The target is a bacterial transferase of the hexapeptide repeat family: MSASEPPAVPLGTPAAAGPIILPHRGIWPRIASDAFIAPGAVVIGDVEIGARTSVWFGCVLRGDVHHIRIGARTNIQDGTIVHVTGGHLGTLIGDDITIGHRALLHACTLESNCFVGMGAIVMDGAVVESWAMVAAGALVTPGKRVESRSLWAGSPAARKRDLSAEDIAFFPESARKYADLADIYVEEM

The starting design is a minibinder of 64 residues: MDINELPPTKEELEILEKNSGKYPQIYYMARNPYNQFKAGQEPLEPEAFKKFMKKVRKLVKKLQ

This is the structural model for those sequences.
Amino acid sequence: MSASEPPAVPLGTPAAAGPIILPHRGIWPRIASDAFIAPGAVVIGDVEIGARTSVWFGCVLRGDVHHIRIGARTNIQDGTIVHVTGGHLGTLIGDDITIGHRALLHACTLESNCFVGMGAIVMDGAVVESWAMVAAGALVTPGKRVESRSLWAGSPAARKRDLSAEDIAFFPESARKYADLADIYVEEM
Amino acid sequence: MDINELPPTKEELEILEKNSGKYPQIYYMARNPYNQFKAGQEPLEPEAFKKFMKKVRKLVKKLQ
């Protein structure tokens, strides 16, 4: 640089950014210390997040008018929204679940070891059973039960086929890969 | 009582905040138990919490 130029201001130097974690009526989210909560994620109120679970960029978990419970080694991918129905239903999410980008989970139950595709909507009172799969973009309407070892797809979602052993084997692999990836983010950030 | 069963102190958080450009995750995660304990809440996953607080205190000592 020539002596006549001002010192360069570093471009792209990030301001330290982090998750927005807020209370609701004095109740703070309870988050396992080895969980990863990405910058830009919002976590509010009566929310529990278990060990090695990851909540990715731009997610909103709002446990204000009811509770949200999330187990261990679950990954909630970028832009997913989780909310509840006051006076009626919380949202329960088990262990070892992959929840794809920009899902919408509202007052539903995801049993451990299920799989929710990106862009899926799972509505009030619906249950996704262990080892069940909700396809990308599917709309699981209120009260529906996505049975174990089945694939549901479409809007409104309906059972499309049985899952193969290979389909099922992917679920824990996906959860483990995301937990390992989250560990890297926790260590490097 | 094991000090690592206790949340970060305000002083520890201030040191982490000052260094959050280099160590953002540990700072933002440490704020949560500080607020939880003030609200009378206990940590989820106590063994993970204790391990995390050991890491926090080791880093704070290094940064002082």

The site lies mainly on the target's loops from Ala16 to Ile37, with a neighboring stretch from Glu48 to Ala51 and the end of the chain around Glu187 and Met189. The binder covers it with its second helix, its third helix and the loop between them. All structures here are computed, and the effect of each change is deduced from a prediction, never measured. Each variant is compared with its parent, the best design up to that point.

## Variant 1: positions 48 and 55

Alanine 48 and lysine 55, both in the binder's third helix, change to phenylalanine. The predicted effect is strongly negative. In the parent, Ala48 rests against the target's Asp34 and Lys55 forms a salt bridge with its Glu187, whereas the variant cannot be placed reliably. Aromatic rings are plausibly poor partners for these acidic residues, but the two changes cannot be judged separately.

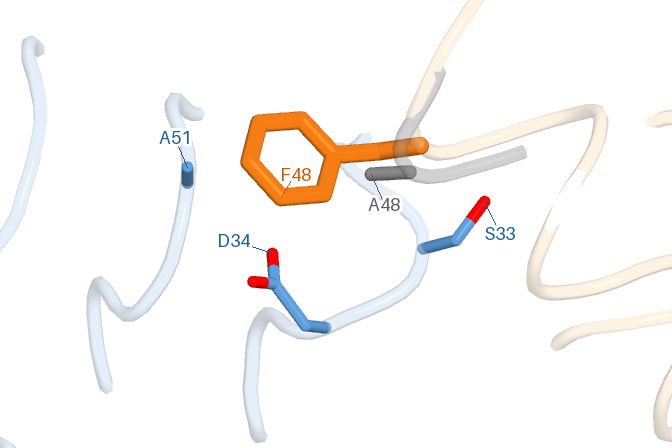
Binder alanine 48 to phenylalanine near the target's Ser33, Asp34 and Ala51, with the old side chain gray, the new one orange and target residues blue. Dashes in these pictures mark polar contacts in a single prediction; the text follows the consensus of the predictions, so the two can differ.

## Variant 2: position 32

Asparagine 32, in the second helix, changes to aspartate, and the variant scores far below the parent. Asn32 only grazes the target's Ile21, Pro29 and Ile31, yet with aspartate the binding mode becomes uncertain. The two side chains are nearly identical in shape, so the likely cost is a negative charge beside nonpolar groups, together with the loss of a hydrogen bond donor.

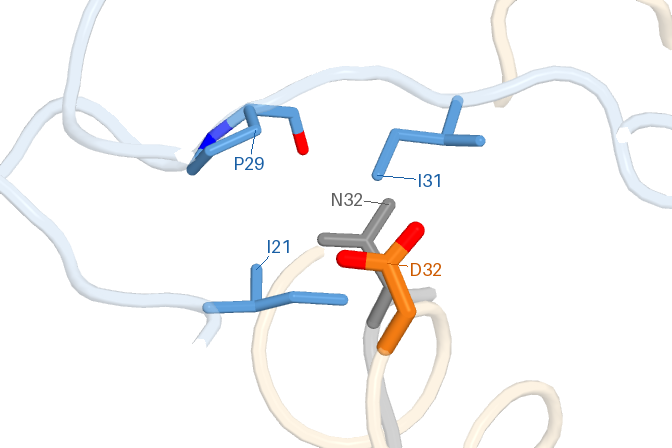
Binder asparagine 32 to aspartate, with the target's Ile21, Pro29 and Ile31.

## Variant 3: position 42

Changing glutamate 42 to aspartate in the binder's loop leaves the prediction essentially level, and the parent stays. Both residues hydrogen bond to the target's Arg30 through their own backbone, which presumably explains why a shorter side chain of the same charge makes little difference.

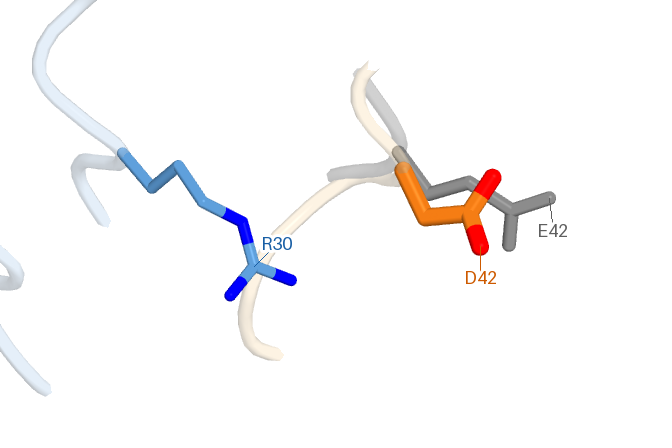
Binder glutamate 42 to aspartate, with the target's Arg30.

## Variant 4: position 44

Leucine 44, in the same loop, becomes serine. This scores below the parent. Leucine lies against the target's Arg30, Glu48 and Ile49. Serine gives up that packing for a hydrogen bond to the backbone of the target's Ala32, and the binder's Pro43 loses its backbone bond to Arg30. A small polar group seems not to repay the loss of nonpolar bulk.

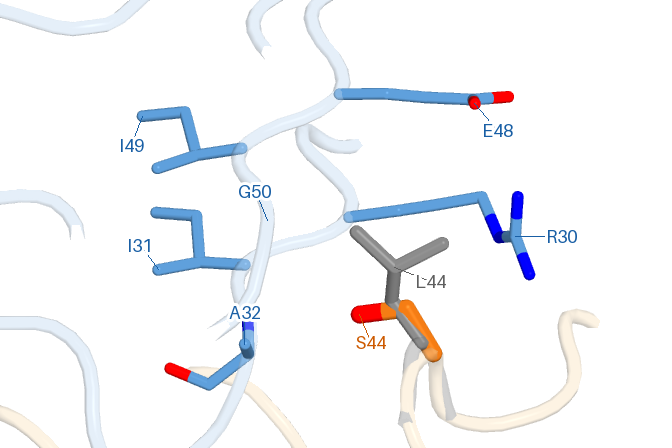
Binder leucine 44 to serine, with target residues including Arg30, Ala32, Glu48 and Ile49.

## Variant 5: positions 25 and 44

Glutamine 25 in the second helix changes to phenylalanine, and leucine 44 to isoleucine. The net predicted effect is neutral, and neither is kept. Phe25 retains contact with the target's Phe36 and Met189 and reaches Val186, but loses the backbone hydrogen bond to Met189. Ile44 still meets the target's Arg30 and Glu48, trading Ile49 for Ile31 and Ala32.

The binder's Pro43 again lets go of Arg30, which suggests that the serine variant suffered more from lost packing, although the two changes here could offset each other.

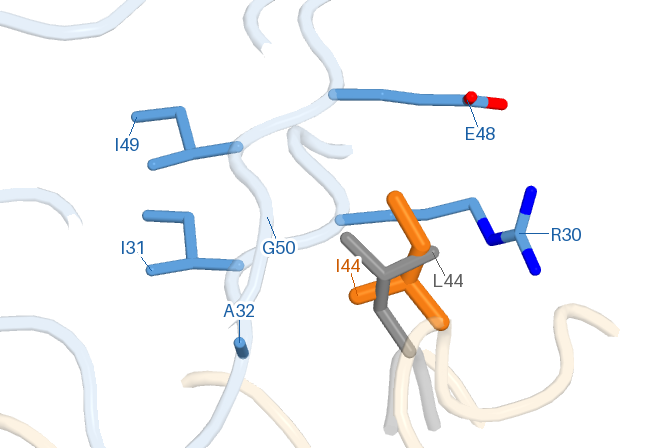
Binder leucine 44 to isoleucine, with target residues including Arg30, Ile31, Ala32 and Glu48.

## Variant 6: position 25

Glutamine 25 changes to asparagine. The predicted effect is positive, and this variant becomes the parent. The shorter amide keeps both the backbone hydrogen bond and the packing with the target's Met189, but no longer reaches its Phe36. One turn along the helix, the binder's Met29 gains contact with the target's Ser33. The helix may settle a little differently, since the contacts at position 25 alone do not explain the gain.

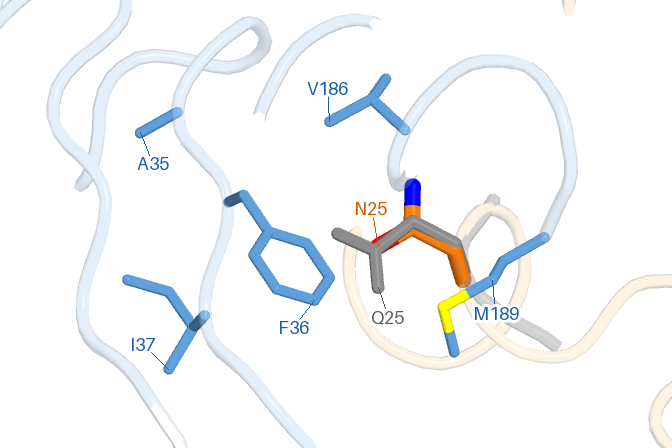
Binder glutamine 25 to asparagine, with target residues including Phe36 and Met189.

## Variant 7: position 33

With proline 33 changed to glutamine in the second helix, the design scores above the parent and replaces it. Proline makes no lasting contact, whereas glutamine donates a hydrogen bond to the backbone of the target's Ile31. The binder's Met29 now packs against Ile31 as well, and its Asn32 against the target's Ile21.

Two hydrogen bonds disappear, from the binder's Gln36 to the backbone of the target's Pro29 and from Pro43 to Arg30. The new contacts apparently outweigh them, and removing a proline may also relax the helix.

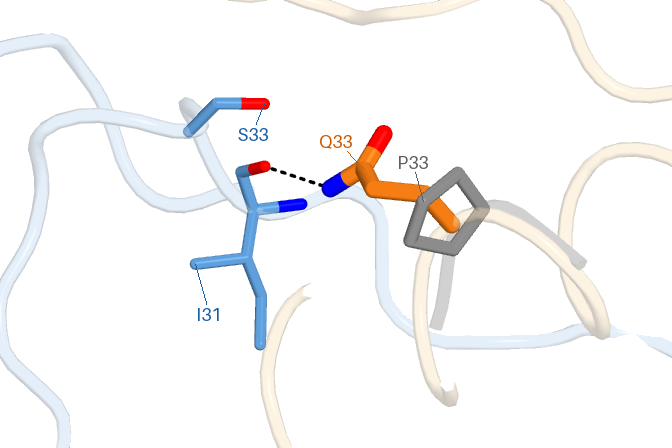
Binder proline 33 to glutamine, with the target's Ile31 and Ser33.

## Variant 8: position 29

Methionine 29, in the second helix, changes to tyrosine, with a strongly negative predicted effect. Methionine fits against the target's Ile31 and Ser33, while the tyrosine variant yields no dependable arrangement of the two proteins. A broad, rigid ring probably cannot fit where the flexible chain lies.

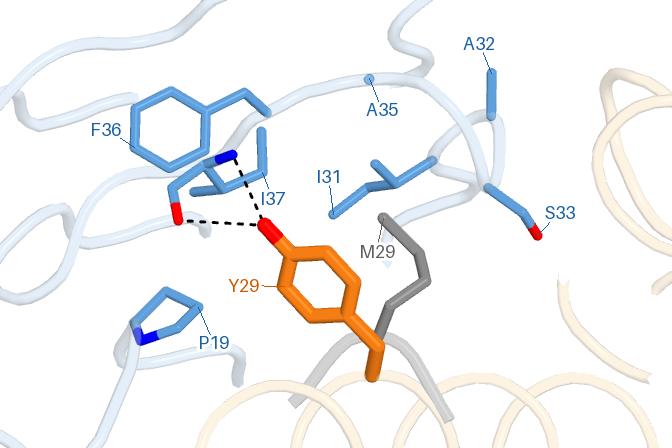
Binder methionine 29 to tyrosine, with target residues including Ile31, Ser33 and Ile37.

## Variant 9: position 48

Alanine 48 to threonine scores about even with the parent and is not carried forward. Threonine keeps the contact with the target's Asp34 and adds Ser33, and the binder's Pro43 regains its bond to Arg30. There is evidently room for a small polar side chain, but the added contacts bring no clear benefit.

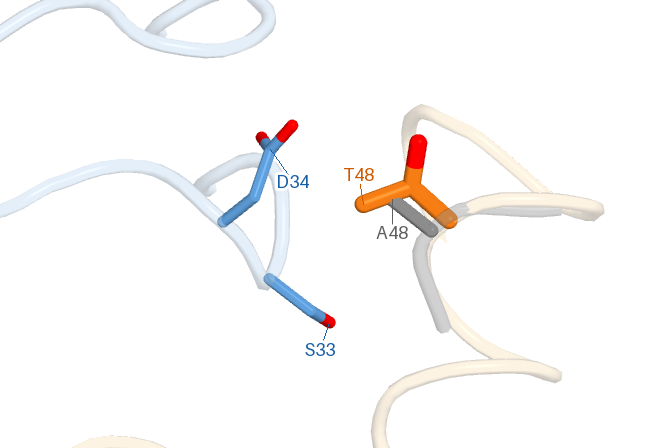
Binder alanine 48 to threonine, with the target's Ser33 and Asp34.

## Variant 10: positions 25 and 36

Asparagine 25 returns to glutamine, and glutamine 36, also in the second helix, changes to leucine. Together they score above the parent, and both are carried forward. Gln25 holds the target's Met189 as asparagine did, recovers Phe36 and adds a hydrogen bond to the backbone of Ala35. Where Gln36 touched only the target's Arg30, Leu36 also lies against Trp28, whose broad ring suits a nonpolar partner. The binder's Pro43 bonds to Arg30 again.

Neither change can be credited alone. Gln25 lacked the Ala35 bond in the starting design, so its value may depend on its neighbors.

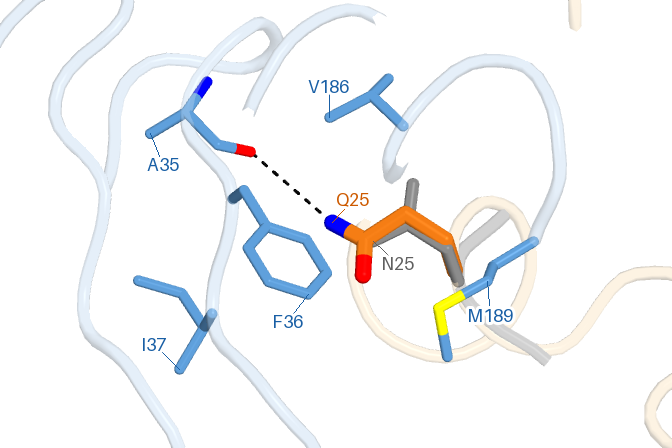
Binder asparagine 25 to glutamine, with target residues including Ala35, Phe36 and Met189.

## Variant 11: position 29

Methionine 29 changes to isoleucine. The predicted effect is negligible, so methionine remains. Isoleucine still touches the target's Ser33 but loses Ile31. Set beside the tyrosine result, this suggests that a moderate aliphatic size matters more here than that particular contact.

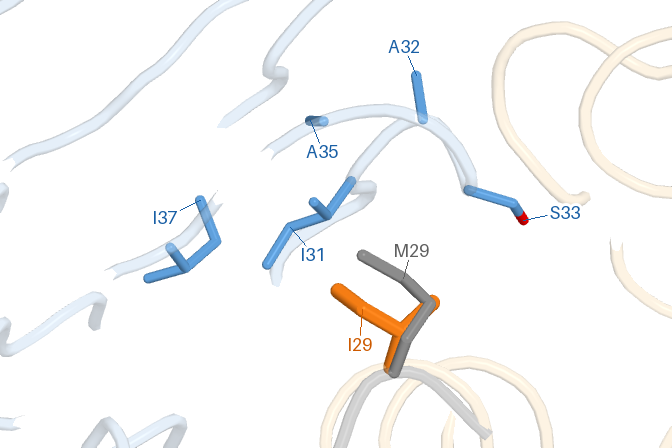
Binder methionine 29 to isoleucine, with target residues including Ile31 and Ser33.

## Variant 12: position 25

When glutamine 25 becomes valine, the design scores below the parent. Valine preserves the packing with the target's Phe36 and Met189 and the backbone bond to Met189, but has no amide to offer the backbone of Ala35. That bond may matter in this parent, although earlier designs managed without it. Valine's branching close to the backbone may also suit the helix poorly.

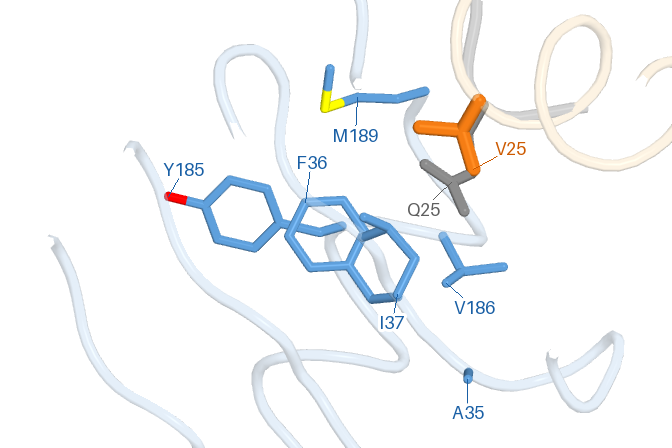
Binder glutamine 25 to valine, with target residues including Ala35, Phe36 and Met189.

## Variant 13: position 35

Asparagine 35, in the second helix, changes to isoleucine. The predicted effect is negative and large. Both side chains touch the target's Trp28, but with isoleucine the binder's Leu36 and Gln41 lose their packing on that residue, and Gln41 also loses its hydrogen bond to the Trp28 backbone. The branched side chain appears to displace its neighbors from the tryptophan.

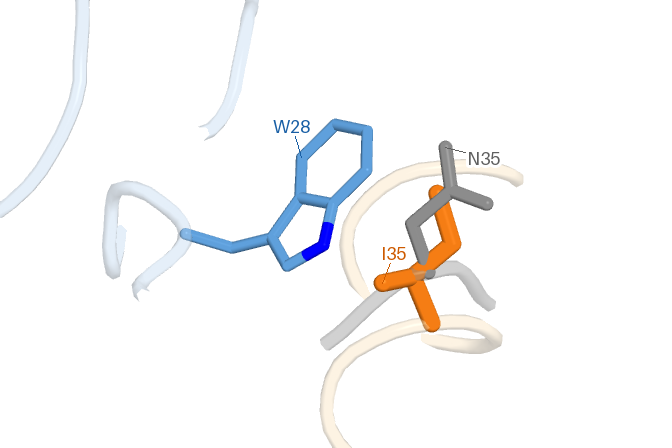
Binder asparagine 35 to isoleucine, with the target's Trp28.

## Variant 14: position 26

Isoleucine 26 to leucine, in the second helix, has no appreciable predicted effect and is not kept. Either residue only brushes the target's Met189, so an exchange of isomers probably has little to act on. The binder's Ala48 slips out of contact with the target's Asp34 at no evident cost.

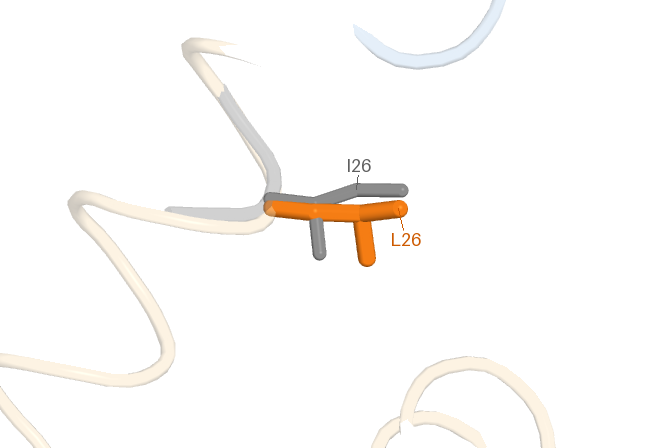
Binder isoleucine 26 to leucine, with no target residue near enough to be drawn.

## Variant 15: position 35

Asparagine 35 changes to lysine, and the variant scores below the parent. Lysine still lies against the target's Trp28, and the contacts offer no explanation for the drop. A cation can pair well with an aromatic ring, but this long side chain shows no such advantage over the compact amide.

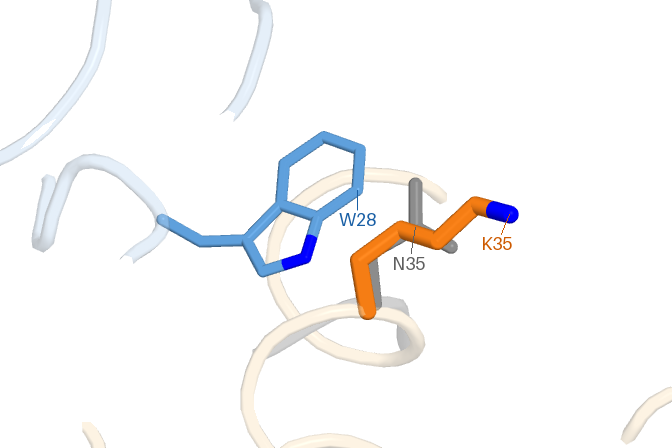
Binder asparagine 35 to lysine, with the target's Trp28.

## Variant 16: position 35

For asparagine 35 to leucine, the predicted effect is negative. Contact with the target's Trp28 persists, while the binder's Ala48 loses the target's Asp34, a loss that was harmless in variant 14. Isoleucine, lysine and leucine all touch the tryptophan and all do worse, so asparagine's smaller size or its amide may support the local geometry in a way the contacts do not reveal.

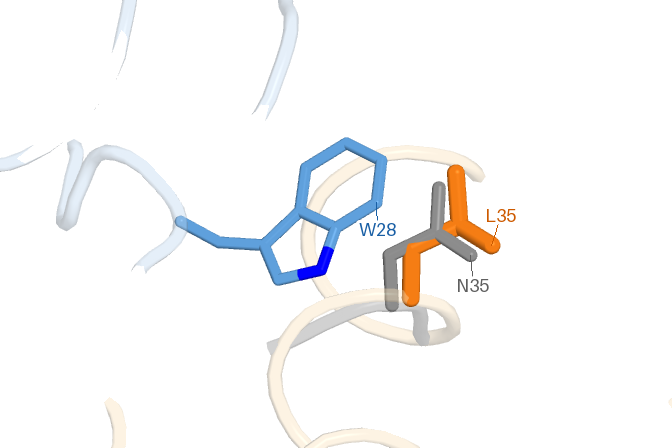
Binder asparagine 35 to leucine, with the target's Trp28.

## The resulting design

The best design is variant 10: MDINELPPTKEELEILEKNSGKYPQIYYMARNQYNLFKAGQEPLEPEAFKKFMKKVRKLVKKLQ

It differs from the start by proline 33 to glutamine and glutamine 36 to leucine. It scores far above the starting design, and its interface is predicted with confidence.

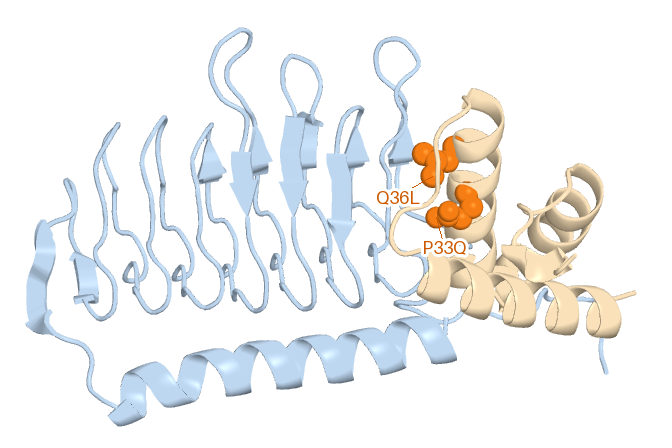
The whole final complex, with the target pale blue, the binder pale orange and the side chains that differ from the start as orange spheres.

## What the target asks of a binder

The predictions favor a second helix that offers neutral amides to the target's exposed backbone: Gln25 to Ala35, Asn32 to Pro29 and Gln33 to Ile31. Asparagine also serves at position 25 in an earlier setting. Between these amides, position 29 suits methionine or isoleucine. The binder's Pro24 and Tyr28, never varied, add contacts with the target's Met189 and its Ala16 to Pro19 stretch.

Around the target's Trp28, the favored arrangement is a compact Asn35 alongside Leu36 and Gln41. The binder's loop holds the target's Arg30 through backbone bonds, accepts either acidic residue at 42, and appears to need aliphatic bulk at 44. In the third helix, alanine or threonine fits at 48, and Lys55 pairs with the target's Glu187.

The predictions argue most strongly against aspartate at 32, tyrosine at 29, isoleucine at 35, and phenylalanine at 48 and 55 together. They also disfavor serine at 44, valine at 25, and lysine or leucine at 35.